# Editing a minibinder against a phosphotransferase EIIB domain

The binder covers one helix of its target and parts of the nearby loops. Methionine, alanine and isoleucine make much of this surface hydrophobic, while arginine, lysine and glutamate cluster toward one end. The target is a phosphotransferase system EIIB component type 2/3 domain-containing protein from Exiguobacterium.

Target sequence: MDSEIIYFVCESGMASSIMRAAILRKRLCERGISAYVKTCRINELPDQACFIVGETQLIHRHVWKVQCHVHPVDQILDPVAYDVVLESWQKRVRQND

Starting binder sequence: SEEVAKQLREDLAELIRHMMEENKDKFTDKRLVEELKKAVEEDDFEKFEELAKNSPSDVKKVIEKMLIYFKFFLKLIKDLEERQ

The predicted pose of the binder on its target:
Amino acid sequence: MDSEIIYFVCESGMASSIMRAAILRKRLCERGISAYVKTCRINELPDQACFIVGETQLIHRHVWKVQCHVHPVDQILDPVAYDVVLESWQKRVRQND
Amino acid sequence: SEEVAKQLREDLAELIRHMMEENKDKFTDKRLVEELKKAVEEDDFEKFEELAKNSPSDVKKVIEKMLIYFKFFLKLIKDLEERQ
């Protein structure tokens, strides 16, 4: 179950994170990619979370397990950043097939 | 899909609740709070806009920002539905 979840983490600025996660959710739907997106504060992140998105400084301050995929999305209007997340997710799914 | 549009509406509702909590010292009129929440739940942008216009000055700027977010999410949902 958690292998199908993209976690959008924040420390503060929950409104901006909700907006960015919503764009990611829409982009996933537009491409027909099966994934769930959840927003949470980084201190509430489940131990089994393996695919994480967040602001660059936040994700770089945190120590991630080797198996985690971690991607920055800093701005609401940054289509390249969202594309990187989508492509990384798709590669991960193919590797687990 | 219909599920993603539902999730986007839930995102908006969560964002509005979060903004109210961050500004709880200004959101003291419980009737106004419930009417705003109901307008979001019913996708009633026109009612939300009316509530914003009639709001006390101390909370008005926050509600006007909520309107911007409401428009943002409605545009996302509309774009999604038009591409499907």

The 84-residue binder meets the target through its first and fourth helices. All structures and binding effects here are predicted by computation, not measured experimentally. Each variant is built on and compared with the template, the best design so far. Residues belong to the binder unless marked as the target's.

## Phenylalanine 45 to valine

Phe45, in helix 3, makes no steady contact with the target. Predicted binding is weaker with valine. The new residue also stays clear of the interface, but Leu76 loses contact with target Ile23, so the smaller side chain may alter the support behind helix 4.

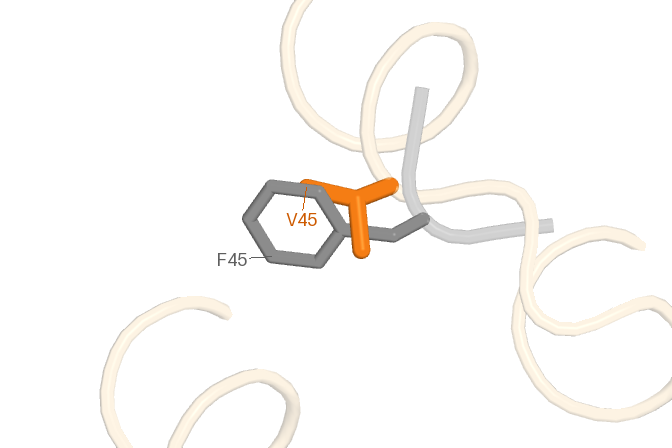
Phenylalanine 45 to valine, with the old binder overlaid on the new pose; close-ups show old side chains gray, new ones orange and any target residues blue. Dashes in these pictures mark polar contacts in a single prediction; a bond that most other predictions lack is treated as absent in the text.

## Leucine 8 to methionine, glutamate 14 to leucine, leucine 15 to histidine, phenylalanine 72 to tyrosine

The three helix 1 residues cover target Ala15, Ile18 and Ala22, while Phe72 meets target Met19, Ile23 and Ile76. Predicted binding is greatly reduced, and no reliable pose emerges. Burying the polar groups of histidine and tyrosine may be costly, though neither edit is isolated.

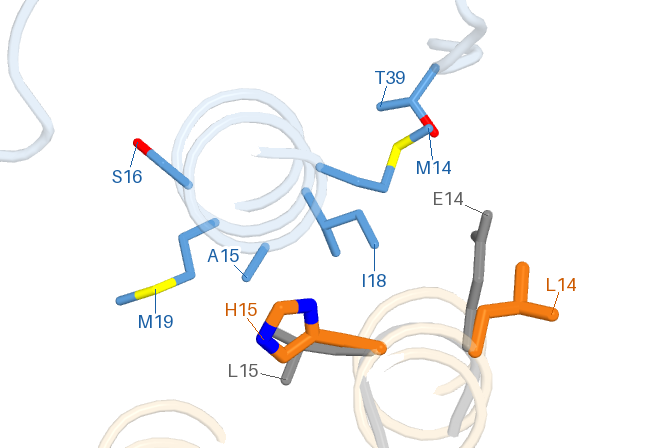
Leucine 15 to histidine and glutamate 14 to leucine, overlaid on the template's pose near target Ala15 and Ile18.

## Leucine 15 to alanine

Leu15, in helix 1, rests against target Ala15 and Ile18. Predicted binding is stronger, and this variant becomes the template. Alanine keeps both contacts, binder Met19 and Tyr69 now reach target Ala15, and Tyr69 hydrogen-bonds to the backbone of target Ser16. Removing bulk probably lets the surrounding residues settle closer.

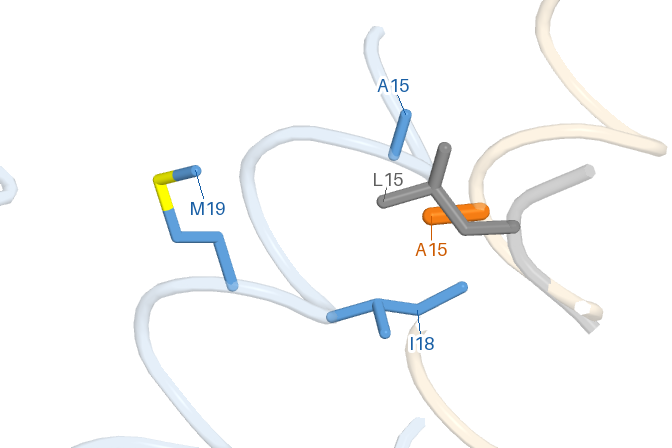
Leucine 15 to alanine, with target Ala15, Ile18 and Met19.

## Valine 4 to glycine, alanine 15 to leucine, phenylalanine 73 to alanine

Val4 touches target Arg25 and Cys29, binder Ala15 meets target Ala15 and Ile18, and Phe73 covers target Met19 and Ala22. Predicted binding is much weaker, with no dependable pose. Restoring leucine presumably undoes the closer fit, while the other edits strip away hydrophobic surface.

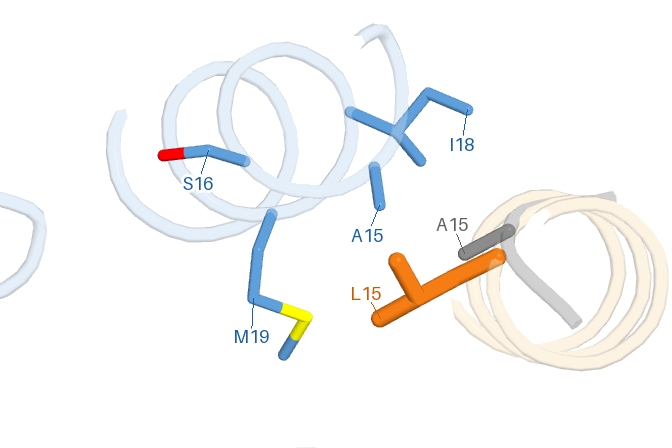
Alanine 15 to leucine, with target Ala15, Ser16, Ile18 and Met19.

## Valine 4 to methionine, phenylalanine 72 to aspartate, arginine 83 to proline

Val4 lies against target Arg25 and Cys29, and Phe72 against target Met19, Ile23, Ile76 and Leu77. Arg83 forms a salt bridge with target Glu30. Together the edits sharply reduce predicted binding. Met4 adds target Lys26, but Asp72 only grazes the hydrophobic patch and Pro83 loses the bridge. A charge facing nonpolar residues is a likely cost, and proline may also fray the helix end.

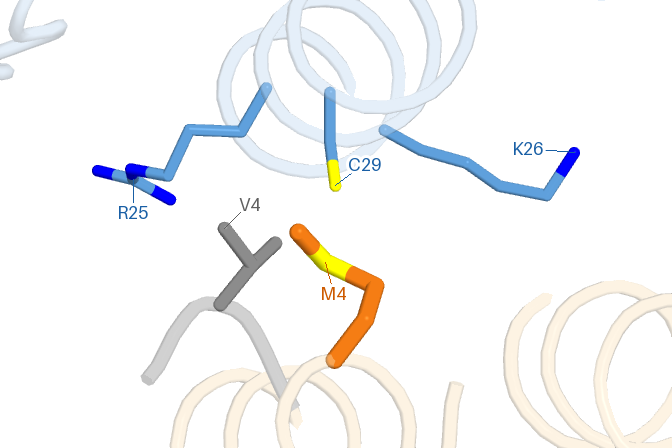
Valine 4 to methionine, with target Arg25, Lys26 and Cys29.

## Glutamine 7 to arginine, leucine 8 to phenylalanine, aspartate 11 to lysine, leucine 76 to histidine

Gln7 touches target Arg25, with which Asp11 forms a salt bridge, and both leucines contact target Ala22. Predicted binding is far weaker, and the binder's placement is uncertain. The two new positive charges may repel target Arg25, and the rings may fit poorly where the leucines sat.

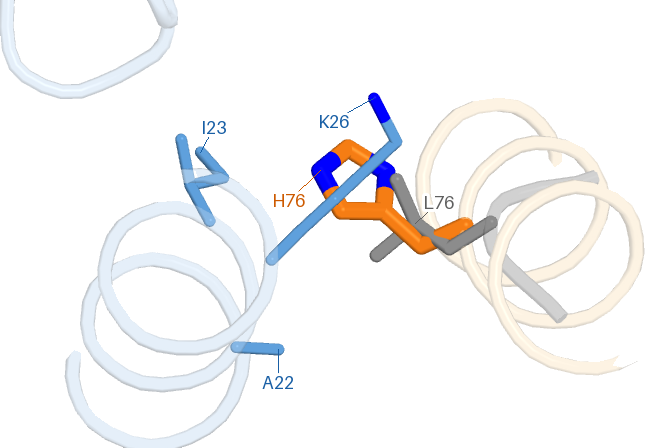
Leucine 76 to histidine, with target Ala22, Ile23 and Lys26.

## Histidine 18, phenylalanine 73 and aspartate 79, each to tyrosine

His18 contacts target Met14, Phe73 contacts target Met19 and Ala22, and Asp79 brushes target Lys26. The variant has much weaker predicted binding and no trustworthy pose. Three larger side chains could crowd the interface, but their effects cannot be separated.

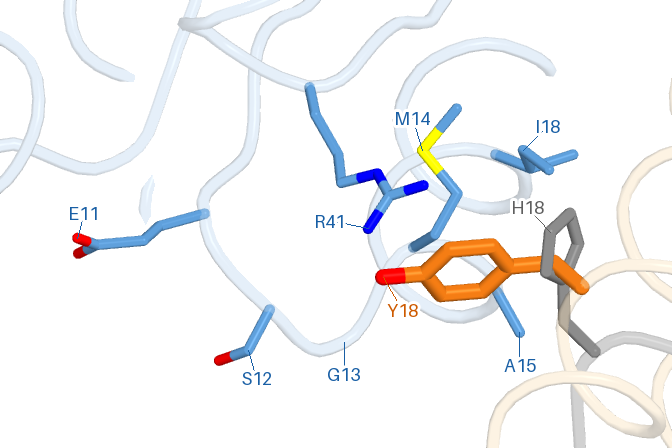
Histidine 18 to tyrosine, with target Met14, Ala15, Ile18 and Arg41.

## Phenylalanine 72, leucine 76 and arginine 83, each to methionine; glutamine 84 to asparagine

Phe72 occupies the patch around target Met19, Leu76 touches target Ala22 and Lys26, and Arg83 pairs with target Glu30. The terminal Gln84 has no steady partner. Predicted binding is improved, and all four edits enter the template.

Met76 spans target Met19, Ala22, Ile23 and Lys26, while Met72 keeps target Met19 and Leu77. Met83 touches target Glu30 without a salt bridge, but Asp79 gains one with target Lys26. Tyr69 loses its hydrogen bond and picks up target Ile76. Flexible methionines may follow this surface more closely, although no single edit can be credited.

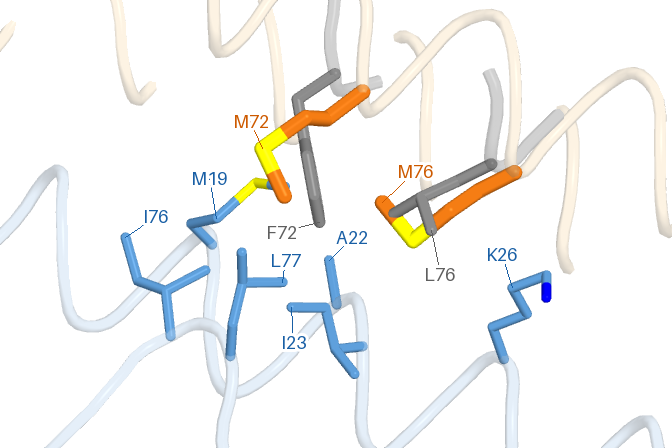
Leucine 76 and phenylalanine 72 to methionine, with target Met19, Ala22, Ile23, Lys26, Ile76 and Leu77.

## Glutamine 7 to glutamate, phenylalanine 73 to methionine, methionine 76 to arginine

Gln7 meets target Arg25, while Phe73 and Met76 share target Met19 and Ala22. Predicted binding is greatly reduced, leaving no reliable pose. Arg76 is a plausible cause, since it brings a charge to a largely hydrophobic site beside target Lys26.

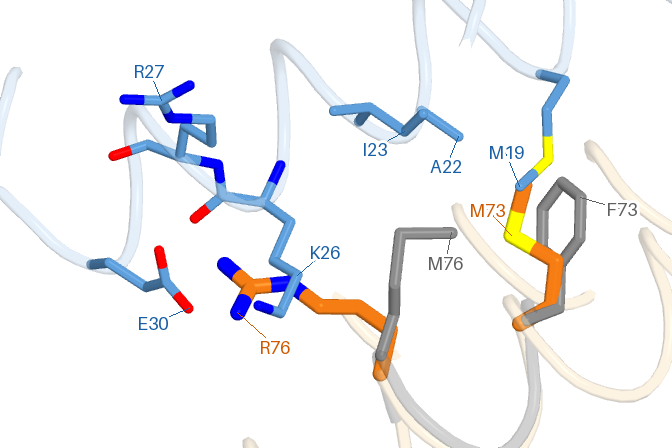
Methionine 76 to arginine and phenylalanine 73 to methionine, overlaid on the template's pose near target Met19, Ala22, Ile23 and Lys26.

## Threonine 28 to lysine, serine 57 to lysine, aspartate 58 to glutamate

Thr28 lies in a loop and the others early in helix 4, all off the interface. Predicted binding is essentially unchanged. Asp11 gains contact with target Ala22, but the new residues find no partners, which probably explains the tolerance.

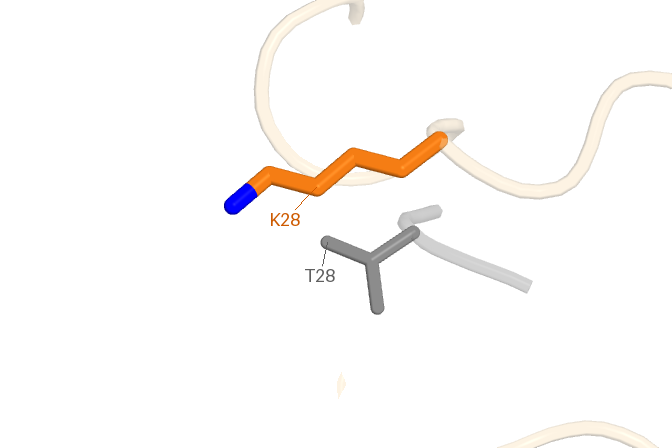
Threonine 28 to lysine, with no target residue nearby.

## Lysine 47 to arginine

Lys47, in helix 3, has no lasting target contact. Predicted binding stays about the same, as seems reasonable for an arginine that keeps the charge and remains outside the interface.

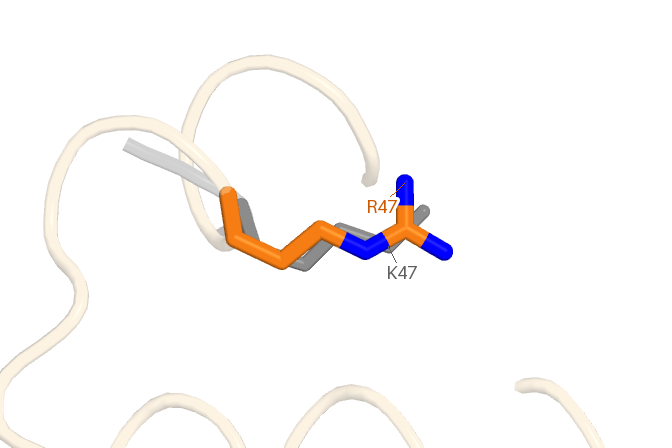
Lysine 47 to arginine, with no target residue in range.

## Histidine 18 to glutamine, methionine 19 to leucine, lysine 24 to proline

Late in helix 1, His18 touches target Met14 and binder Met19 touches target Ala15. Lys24, in the following loop, has no target partner. Predicted binding is stronger, making this variant the template.

Gln18 reaches target Met14 and Ala15, Leu19 keeps target Ala15, and Pro24 stays clear. Leu8, Asp11 and binder Ala15 gain target Lys26, Ala22 and Met19, respectively, while Val4 loses target Arg25 and Phe73 leaves the interface. The edits may jointly reseat helix 1.

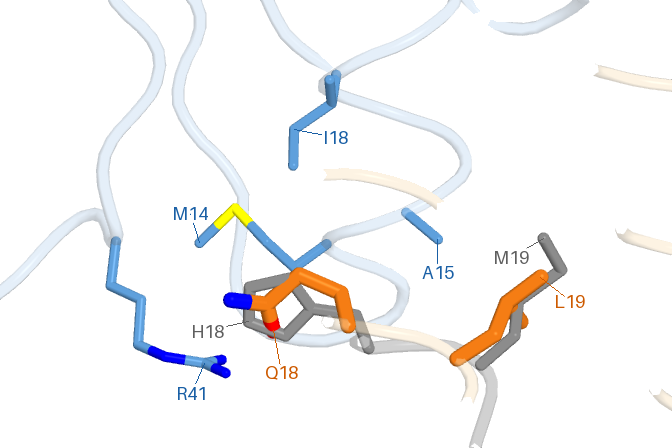
Histidine 18 to glutamine and methionine 19 to leucine, with target Met14, Ala15, Ile18 and Arg41.

## Leucine 12 to isoleucine, alanine 15 to valine, aspartate 79 to isoleucine, methionine 83 to leucine

Leu12 grazes target Met19, and binder Ala15 fits against target Ala15, Ile18 and Met19. Asp79 pairs with target Lys26, and Met83 touches target Glu30. Predicted binding is far weaker. Val15 loses target Met19, Ile12 makes no steady contact, and Ile79 and Leu83 keep their neighbours, but the salt bridge is gone. That loss and the branched bulk at position 15 are likely contributors.

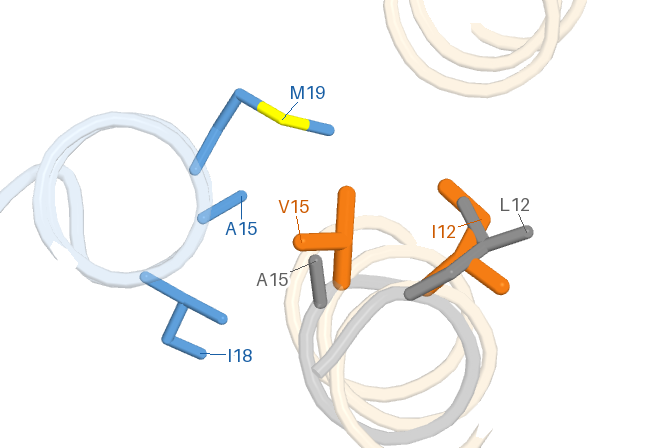
Alanine 15 to valine and leucine 12 to isoleucine, with target Ala15, Ile18 and Met19.

## Glutamine 7 to leucine, glutamate 14 to aspartate, leucine 19 to isoleucine, tyrosine 69 to glutamate

Gln7, Glu14 and Leu19 touch target Arg25, Ile18 and Ala15, respectively, and Tyr69 covers target Ala15, Met19 and Ile76. A large reduction in predicted binding follows, with the pose unresolved. Trading the ring for a charge probably suits that patch poorly, and aspartate and isoleucine may destabilize helix 1.

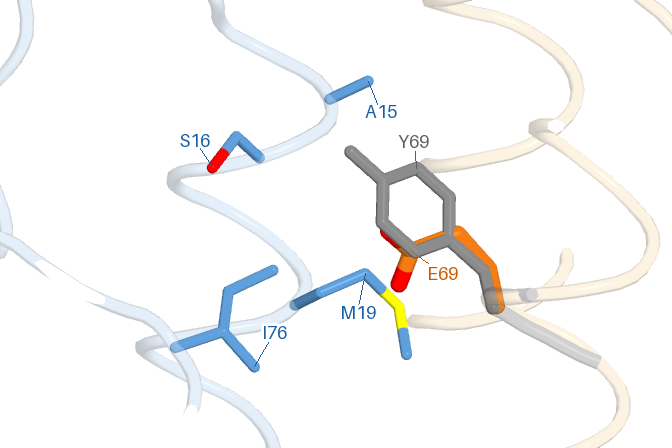
Tyrosine 69 to glutamate, overlaid on the template's pose near target Ala15, Ser16, Met19 and Ile76.

## Aspartate 11 to tyrosine, glutamine 18 to methionine, leucine 19 to tyrosine, methionine 83 to asparagine

Asp11 bridges to target Arg25, Gln18 and Leu19 meet target Ala15, and Met83 meets target Glu30. Predicted binding is much reduced, and the binder sits differently. Tyr11 moves to target Ile23 and Lys26, Met18 to target Ala21, Ala22 and Arg25, and Tyr19 to target Ile18, while Asn83 disengages. Losing the salt bridge while adding bulk may push helix 1 out of register.

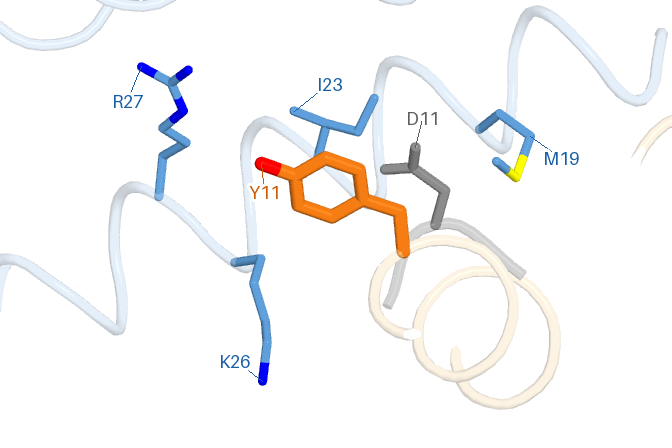
Aspartate 11 to tyrosine, with the old binder overlaid on the new pose near target Ile23 and Lys26.

## Glutamate 34 to lysine

Glu34 sits in helix 2, outside the interface. Reversing its charge leaves predicted binding practically unchanged, presumably because lysine does not engage the target either.

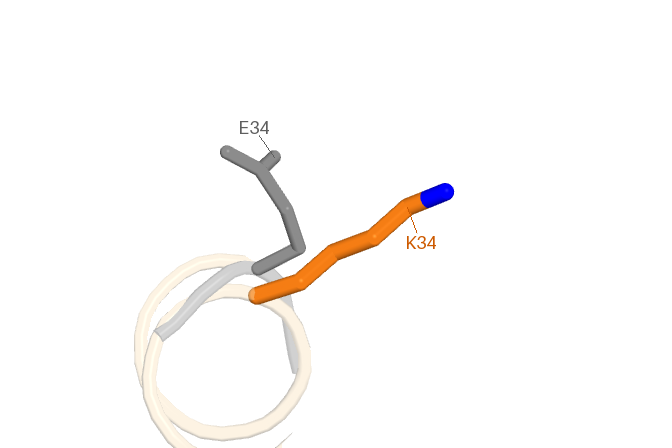
Glutamate 34 to lysine, with no target residue nearby.

## Glutamate 14 to valine, glutamate 22 to lysine, tyrosine 69 to methionine, leucine 80 to aspartate

Glu14 touches target Ile18, Glu22 skims target Gly13 through Ala15, Tyr69 covers the patch around target Met19, and Leu80 meets target Lys26 and Cys29. Predicted binding is far weaker, without a dependable pose. Losing the ring and the leucine may loosen helix 4 at two separate points.

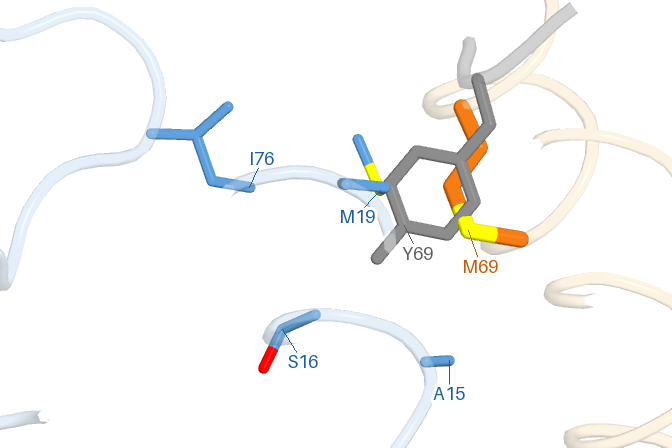
Tyrosine 69 to methionine, with target Ala15, Ser16, Met19 and Ile76.

## Serine 57 to lysine, lysine 61 to glycine, phenylalanine 73 to leucine

None of these helix 4 residues steadily touches the target in this template. Predicted binding is about the same. Their replacements also stay clear, though Glu22 gains a hydrogen bond to the backbone of target Ala15. The ring at position 73 appears dispensable here.

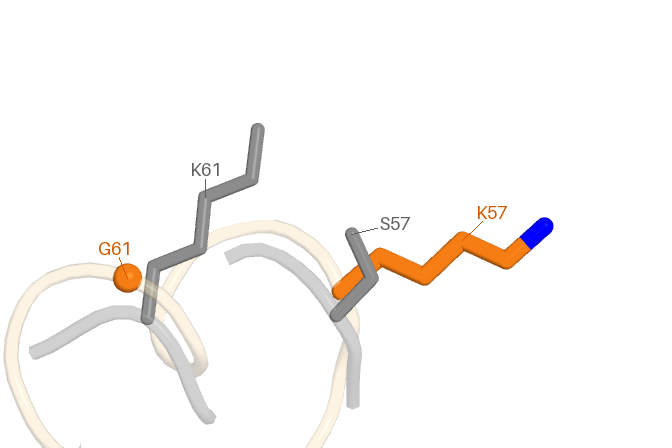
Serine 57 to lysine and lysine 61 to glycine, with no target residue in range.

## Valine 62 to threonine, isoleucine 63 to valine, glutamate 82 to alanine

All three lie in helix 4 without lasting target contacts. Predicted binding shows no clear change, probably because the new side chains remain off the interface too.

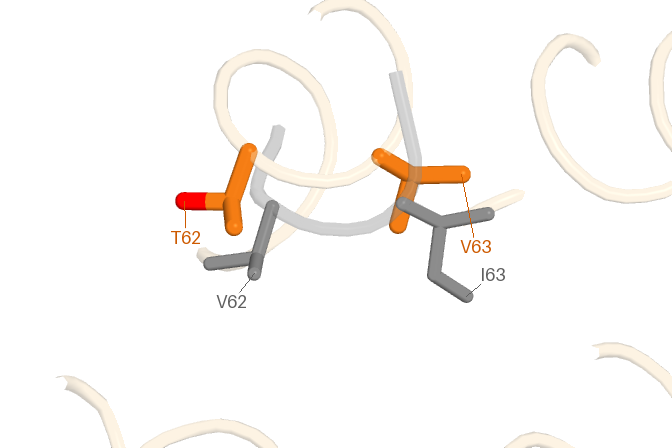
Valine 62 to threonine and isoleucine 63 to valine, with no target residue nearby.

## What the predictions favor

The best design is the template completed by histidine 18 to glutamine, methionine 19 to leucine and lysine 24 to proline. It also carries Ala15, Met72, Met76, Met83 and Asn84, and its predicted binding is much stronger than the starting design's.

Final binder sequence: SEEVAKQLREDLAEAIRQLMEENPDKFTDKRLVEELKKAVEEDDFEKFEELAKNSPSDVKKVIEKMLIYFKMFLKMIKDLEEMN

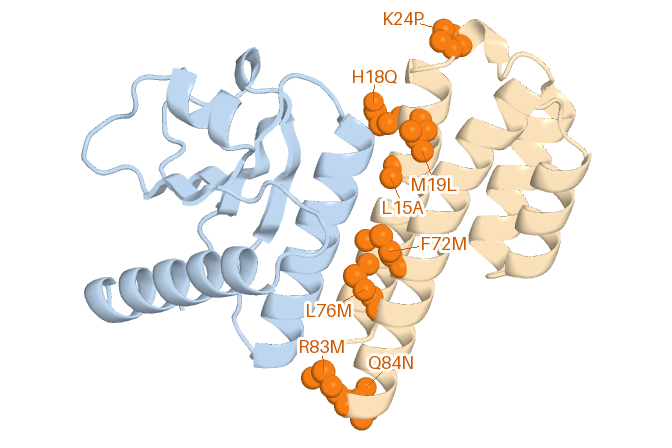
The final complex, with the target pale blue, the binder pale orange and side chains that differ from the start as orange spheres.

The predictions favor a small side chain at binder position 15, where alanine is the only improvement isolated by a single edit. The other preferences are inferred from grouped edits and modelled contacts. Tyr69 and flexible, nonpolar Met72 and Met76 cover the surface around target Met19 and Ile23. Gln18 and Leu19 fit around target Ala15, while Val4, Leu8 and Leu80 extend the packing toward target Cys29. Acidic residues at positions 11 and 79 pair with target Arg25 and Lys26, whereas a salt bridge to target Glu30 appears optional.

The predictions disfavor variants with extra bulk at position 15, charges at 69, 72, 76 or 80, or the loss of either bridging aspartate. Edits outside the interface are mostly neutral, but Phe45 is better kept than shrunk to valine.